# A nanobody interface with the sulfur carrier protein ThiS

Target, sulfur carrier protein ThiS from Pseudomonadota: MRNTAETAAGHIRVNGEERPVDGPLTVADLVAALDMTQRRIAVEINGRIVARSGFAHSVIVPGDRVEIVVAVGGG

Starting nanobody (each chain numbered sequentially as shown): EVQLQASGGGLVQAGGSLRLSCAASGSIFKIHSMAWYRQSPGKERELVAKSDDRGNTYADSVKGRFTISNDAAKNTVDLQMNSLKPEDTAVYYCNALVDIEIDGEETLIRVWGQGTQVTVSS

In silico complex, binder last:
């Protein structure tokens, strides 16, 4: 039997790649799922900037496009 | 609070050259990278060139023809575009990945400049 939660929830796009989701989640949830909580990152939802102080309150819904940009120092 | 100002676009004949310039201003703690993207009608924005601490990166379609250069003291990045082709026709956007202060905390954001049209005629 197919997992109906996965089918019903849909997908988000993260940096151009589809990712299945079980429904709405916060930016903090996504960042934790990607093991990026300790990284210097900039986050945008559908082109709107989300500051780190807003990660816990900013909701991502199926169909959203999320961009995560990592600050990479040369040294 | 941070603004990017792009300039230098225009109409040029195939084989010609243009130089785009982008300057970041505002209360910036640090610029991690500056880059040029372009967007043709009906397509997504694509990276053209990026300058950061690891050096310069170019899209394959522009290697050998375009040169990105930065002046960290002036918070500027330029894109010298030589041997222009009609397929280079696009709106060119600069962006920067910067640290700024929000509510007393250092925050990393990406900032985009306004587009500048480059049109290459045959």
């Amino acid at each position: 039997m197919r997992n109906t939660a996965e089918t019903a929830a849909g997908h988000i796009r993260v940096n151009g790649e589809e990712r299945p989701v079980d429904g709405p989640l916060t930016v903090a949830d996504l960042v934790a799922a990607l093991d990026m909580t300790q990284r210097r990152i900039a986050v945008e939802i559908n082109g709107r900037i989300v500051a780190r102080s807003g990660f816990a309150h900013s909701v991502i819904v199926p169909g959203d496009r999320v961009e995560i940009v990592v600050a990479v120092g040369g040294g | 609070e941070v603004q990017l100002q792009a300039s230098g676009g225009g109409l040029v004949q195939a084989g010609g050259s243009l130089r785009l310039s982008c300057a970041a201003s505002g209360s910036i703690f640090k610029i991690h990278s500056m880059a040029w993207y372009r967007q043709s009608p009906g397509k997504e924005r694509e990276l053209v060139a990026k300058s950061d601490d690891r050096g310069n990166t170019y899209a394959d379609s522009v290697k050998g023809r375009f040169t990105i250069s930065n002046d960290a003291a002036k918070n500027t990045v330029d894109l010298q575009m030589n041997s222009l082709k009609p397929e280079d026709t696009a709106v060119y956007y600069c962006n920067a990945l910067v640290d700024i202060e929000i509510d007393g905390e250092e925050t990393l954001i990406r900032v985009w400049g306004q587009g500048t049209q480059v049109t290459v005629s045959s």

All structures and binding effects here are computed predictions, and none comes from an experiment.

## The CDR loops and the target's strands

Binder E105, in CDR3, has no steady contact with ThiS. How does the substitution E105S affect binding?

Prediction: Binding is impaired. The mutant cannot be placed confidently on the target, and the contacts do not explain why. The starting nanobody remains the working design.

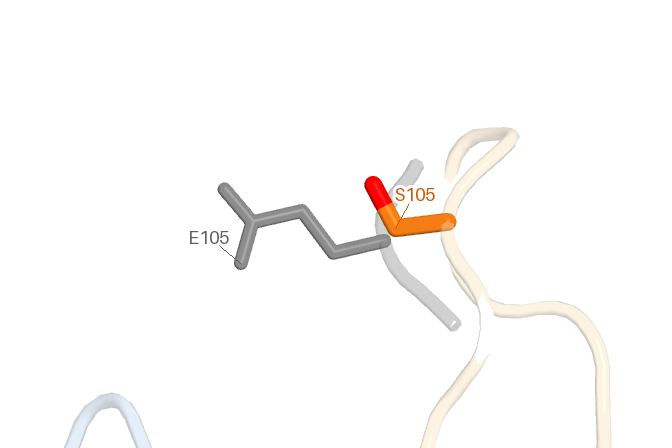
E105S overlaid on the earlier pose, old side chain gray and new orange; target residues, blue elsewhere, are too distant to draw. Here and below, any dashes link polar atoms that lie close in one sampled model; the text follows the consensus of the predictions, so the two can differ.

Binder H32 in CDR1 rests on target A71. In CDR3, L97 touches target V69 and A71, while E106 grazes target R40. In which direction does binding move with H32I, L97F and E106Y together?

Prediction: Downward, and no reliable complex emerges. Phenylalanine may be too bulky for the spot that leucine fills, but any of the three substitutions could be responsible.

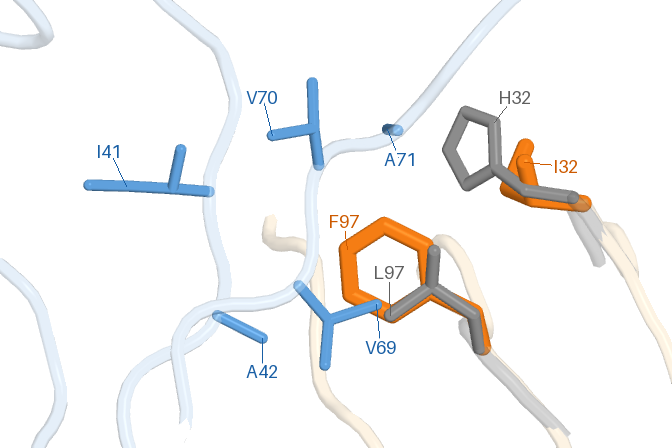
L97F and H32I overlaid on the earlier pose, near target A42, V69 and A71.

Binder R54 in CDR2 lies against target V72. In CDR3, L108 nestles among target R40, I41, A42 and A71, and I109 meets target I49. After R54N, L108V and I109F, does binding go down?

Prediction: Yes, it goes down, and the mutant's placement is uncertain. Shrinking one hydrophobic side chain while enlarging its neighbor may spoil the fit, although the three effects cannot be separated.

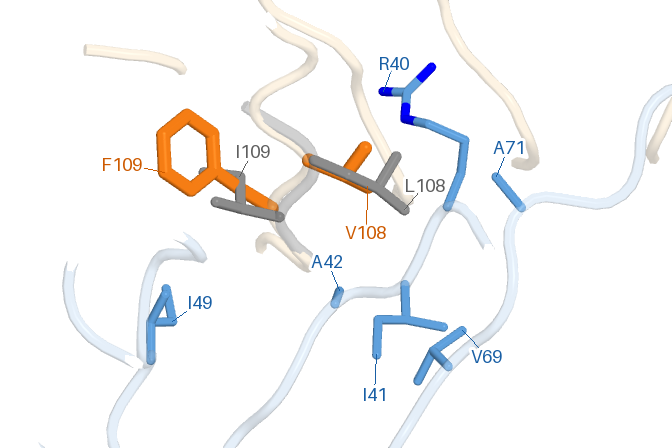
L108V and I109F overlaid on the earlier pose, near target R40, A42, I49 and A71.

Binder D53 in CDR2 touches target G74 and hydrogen-bonds to its backbone, while binder L97 and L108 both reach target A71. Is combining D53N, L97R and L108Y a gain or a loss?

Prediction: Seemingly a loss, with no dependable pose to inspect. A charge beside nonpolar target V69 and A71 could be costly, as could a large ring in place of binder L108.

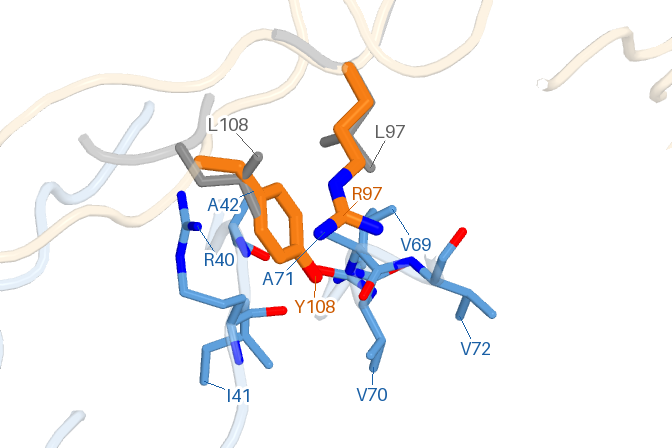
L108Y and L97R overlaid on the earlier pose, near target R40, A42, V69 and A71.

L108I alone changes the shape of the side chain touching target R40, I41, A42 and A71. Does it raise, lower or preserve binding?

Prediction: It lowers binding, and the bound arrangement becomes unclear. Isoleucine matches leucine in size but branches closer to the backbone, which suggests that this site is sensitive to shape.

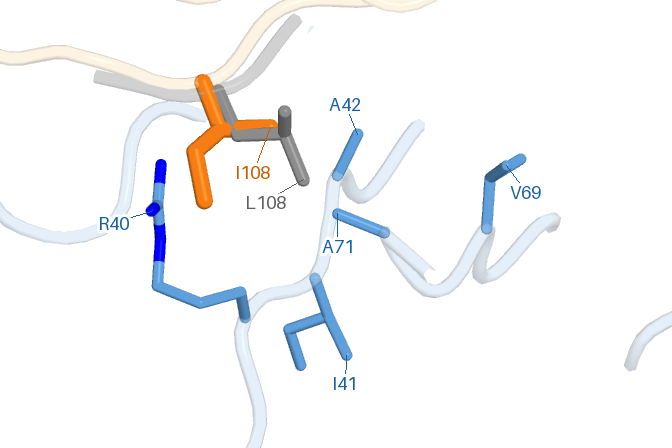
L108I overlaid on the earlier pose, among target R40, I41, A42 and A71.

## CDR2 and the polar contacts of CDR3

R54E reverses the charge of the CDR2 residue lying against target V72. How would you characterize the outcome?

Prediction: Binding improves, and R54E enters the working design. Binder E54 still rests on target V72, so that contact does not explain the gain. One possibility is that a negative charge better suits a target face bearing R40 and R52.

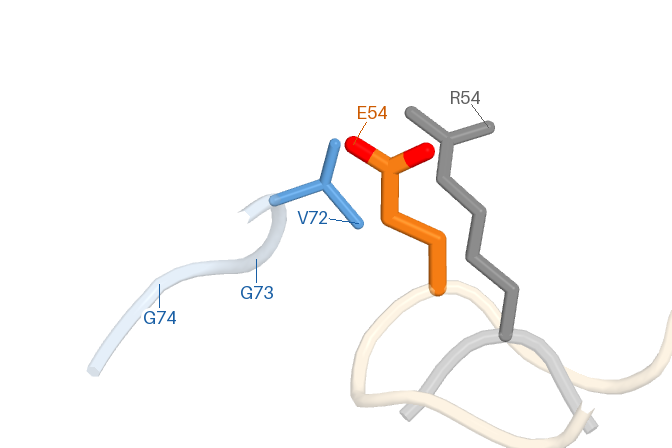
R54E beside target V72, G73 and G74.

In the working design, binder D53 only brushes target V72, D99 in CDR3 forms a salt bridge with target R40, and E106 grazes the same arginine. Which way does binding shift with D53N, D99L and E106L?

Prediction: Sharply downward, with no trustworthy model of the complex. Three negative charges disappear together. Losing the salt bridge is a plausible cause, although this mutant does not isolate it.

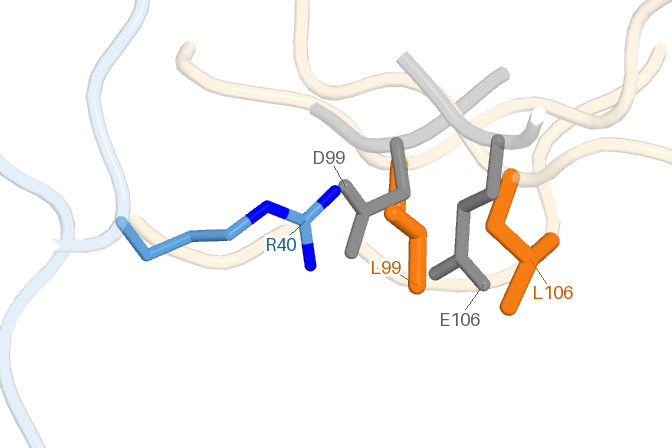
E106L and D99L overlaid on the earlier pose, beside target R40.

Binder R110 in CDR3 makes a salt bridge with target E44 and leans on target V69. Does binding fall after R110Y?

Prediction: Yes, it falls steeply. The new contacts cannot be assigned with confidence. Tyrosine offers a surface for packing but no positive charge, so the likely cost is the pairing with target E44.

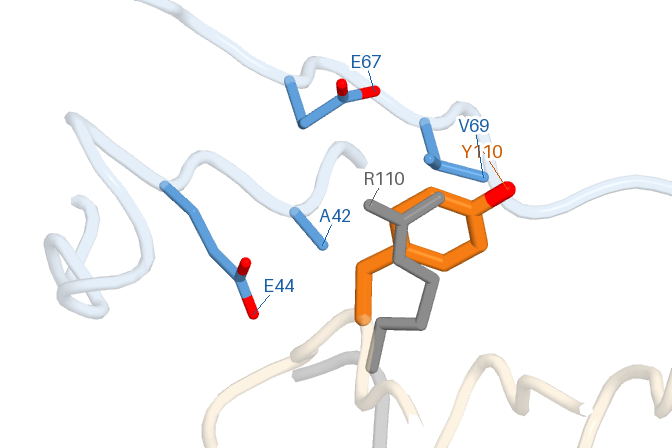
R110Y with target A42, E44, E67 and V69.

Binder E105 now touches target S53 and hydrogen-bonds to its side chain and backbone. Binder D53 skims target V72, and V98 in CDR3 has no steady partner. Would you call D53S, V98M and E105T together a gain or a loss?

Prediction: Apparently a loss, and the mutant finds no convincing pose. Branched threonine might fit poorly against target S53, or the other substitutions might reshape the loops.

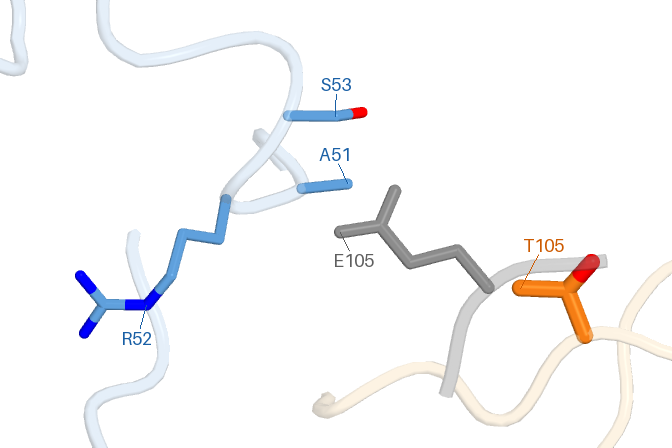
E105T overlaid on the earlier pose, near target A51, R52 and S53.

## CDR3 around target A42 and I49

With E54 in place, binder L108 still sits among target R40, I41, A42 and A71. Does L108I raise, lower or preserve binding in this background?

Prediction: It lowers binding greatly, again leaving the placement unresolved. A loss in both backgrounds strengthens the inference that leucine's branching suits this site.

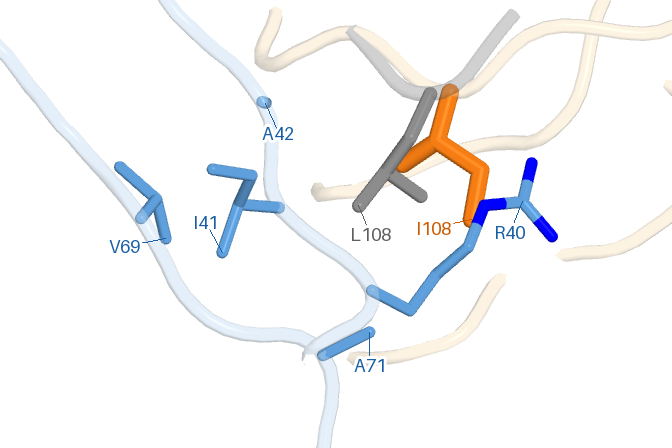
L108I overlaid on the earlier pose, near target R40, I41, A42 and A71.

I109A trims the CDR3 side chain that meets target I49 to a methyl group. What is the effect on binding?

Prediction: Binding improves greatly, and I109A joins R54E in the working design. Binder A109 still touches target I49, and binder I102 now reaches it too. The smaller residue probably lets the loop settle around the target's isoleucine.

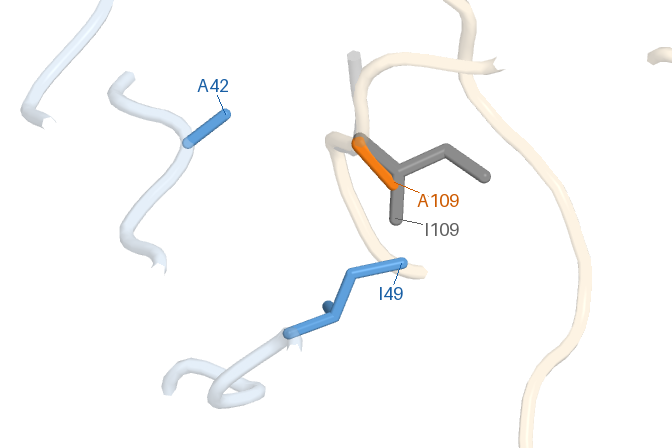
I109A beside target A42 and I49.

I102E puts a carboxylate on the CDR3 residue that has just come to rest against target I49. In which direction does binding change?

Prediction: Strongly downward. Binder E102 keeps no steady contact with ThiS. A charged group is a poor partner for isoleucine, so the loss likely reflects the missing hydrophobic contact.

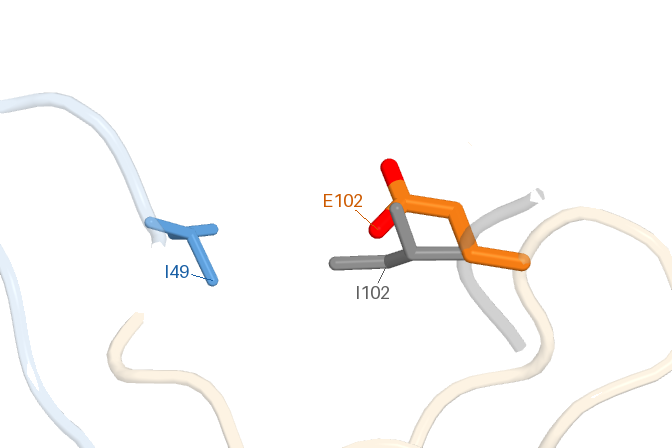
I102E with target I49.

## Around target R40, A51 and V69

D99S replaces the binder aspartate that pairs with target R40 by a small, neutral residue. Does binding go down?

Prediction: Yes, by a large margin. Binder S99 hardly reaches the arginine, and the salt bridge is gone. Since this substitution comes alone, it points to the charge pair as an important support.

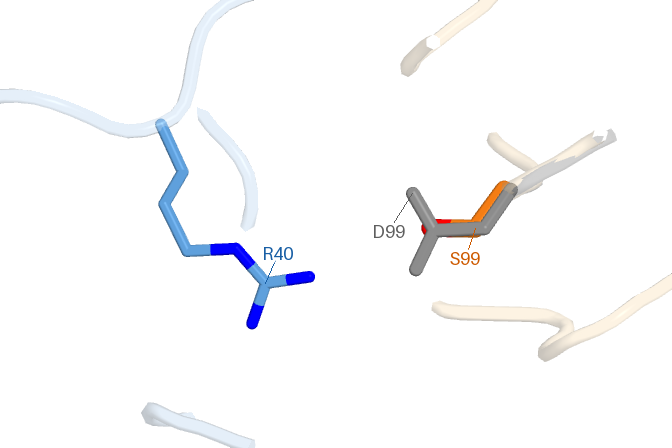
D99S beside target R40.

Binder T107 in CDR3 lies on target A51. Is T107V, which swaps its hydroxyl for a methyl group, a gain or a loss?

Prediction: Seemingly a loss. Binder V107 keeps the contact with target A51, and binder R110 adds packing against target E44, so the contacts offer no clear explanation. The hydroxyl may help with solvation or loop shape.

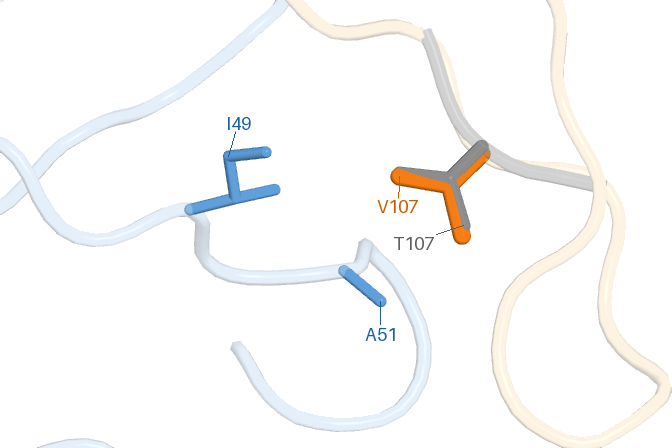
T107V with target I49 and A51.

Binder L97 spans target V69 and A71. Does its isomer, introduced by L97I, raise, lower or preserve binding?

Prediction: It lowers binding sharply. Binder I97 touches target V69 but not A71, and binder H32 loses its contact with A71 as well. Branching nearer the backbone seems to leave part of this nonpolar patch uncovered.

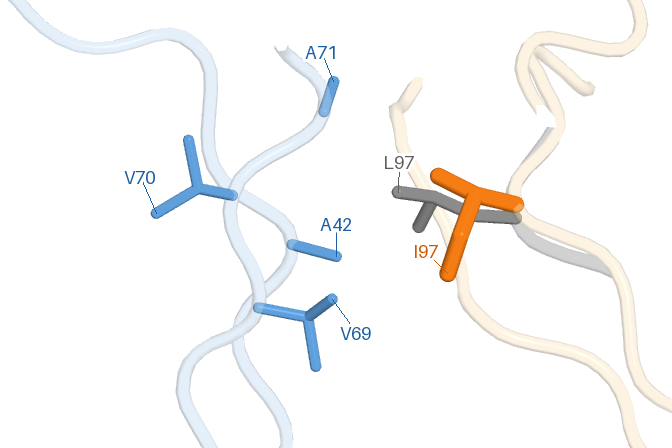
L97I near target A42, V69, V70 and A71.

D99Y puts an aromatic ring in place of the binder's salt bridge partner for target R40. How does binding fare?

Prediction: It is impaired. Binder Y99 hydrogen-bonds to target R40, but binder L108 loses touch with that arginine. Binder H32 gains a hydrogen bond to the backbone of target V72, and binder E54 gains packing and a backbone hydrogen bond at target G74. These additions may explain why tyrosine costs less than serine, yet they apparently cannot replace the charge pair.

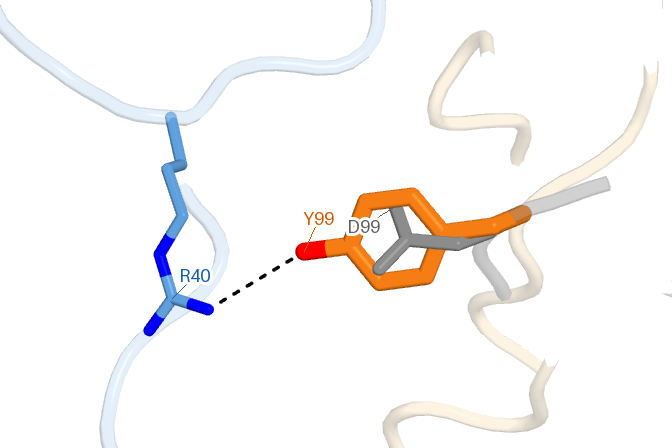
D99Y beside target R40.

Binder H32 rests on target A71, D52 in CDR2 touches target V72, and E105 hydrogen-bonds to target S53. Which way does binding move with H32D, D52A and E105S?

Prediction: Upward, and all three enter the working design. Binder D32 forms a salt bridge with target R40, A52 has no steady contact, and S105 keeps the packing and hydrogen bonds at target S53. Binder I102 and D103 gain contact with target A51, and T107 hydrogen-bonds to the backbone of target R52. The added salt bridge is a plausible contributor, but no substitution can take sole credit. E105S by itself is unfavorable in the starting nanobody, so its effect may depend on context.

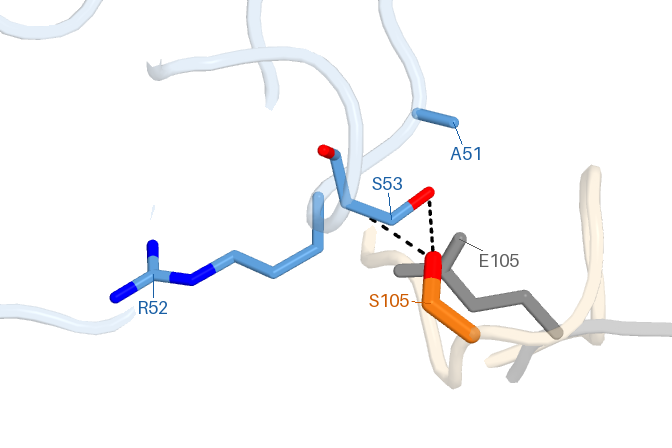
E105S with target A51, R52 and S53.

## CDR3 along target I49 to R52

A109R places a long, charged side chain where the binder's alanine meets target I49. Does binding drop?

Prediction: Yes, it drops heavily, and no reliable pose is found. Arginine probably crowds this nonpolar spot, consistent with alanine also outperforming the larger isoleucine.

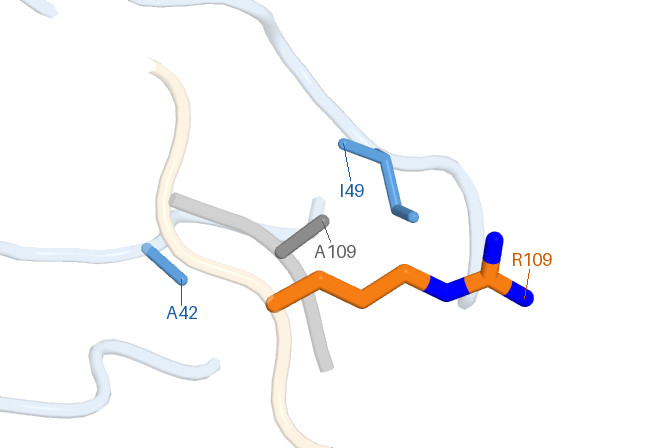
A109R near target A42 and I49.

Binder T107 now both rests on target A51 and hydrogen-bonds to the backbone of target R52. Is T107K a gain or a loss?

Prediction: Seemingly a large loss, with the mutant's placement in doubt. Lysine is probably too long to reproduce these contacts. Taken with the valine mutant, this suggests that both threonine's compactness and its hydroxyl matter.

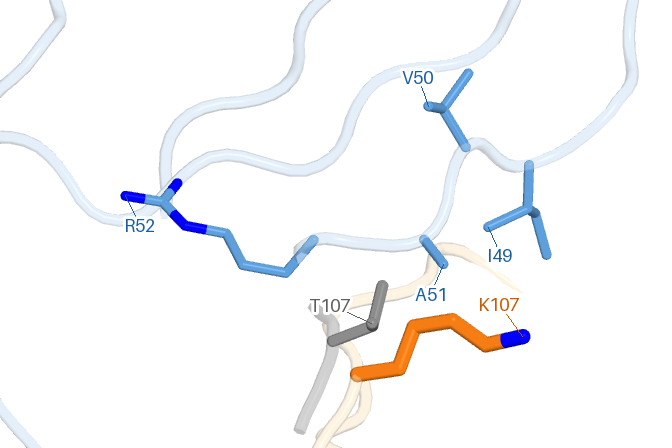
T107K overlaid on the earlier pose, near target I49, V50, A51 and R52.

## The whole interface

The best design carries H32D, D52A, R54E, E105S and I109A. It is predicted to bind far better than the starting nanobody, with moderate confidence in the modelled interface.

Its sequence: EVQLQASGGGLVQAGGSLRLSCAASGSIFKIDSMAWYRQSPGKERELVAKSADEGNTYADSVKGRFTISNDAAKNTVDLQMNSLKPEDTAVYYCNALVDIEIDGSETLARVWGQGTQVTVSS

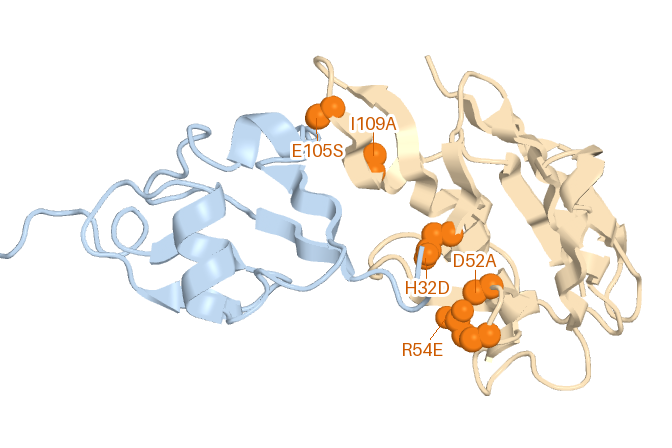
The final complex, with ThiS pale blue, the nanobody pale orange and side chains that differ from the start as orange spheres.

The predictions favor a closely fitted nonpolar center built from CDR3. Binder L97 covers target V69 and A71, while L108 sits among target R40, I41, A42 and A71. A small residue at binder 109 suits target I49, and hydrophobic I102, which ends up against target A51, is preferred to glutamate.

Around that center, they favor complementary charges: binder D99 facing target R40, and binder R110 facing target E44. Binder T107 supplies a compact polar side chain at target A51 and R52, and glutamate is preferred to arginine at binder 54. Binder D32 and S105 also engage target R40 and S53 respectively, though their benefit appears only in a combined mutant. Binder K30 remains near the like-charged target R40, a possible repulsion left untested.

The computed results argue against removing the charges at binder 99 or 110, putting bulky residues at 109, and replacing T107 with valine or lysine. They also disfavor exchanging L97 or L108, even for isoleucine.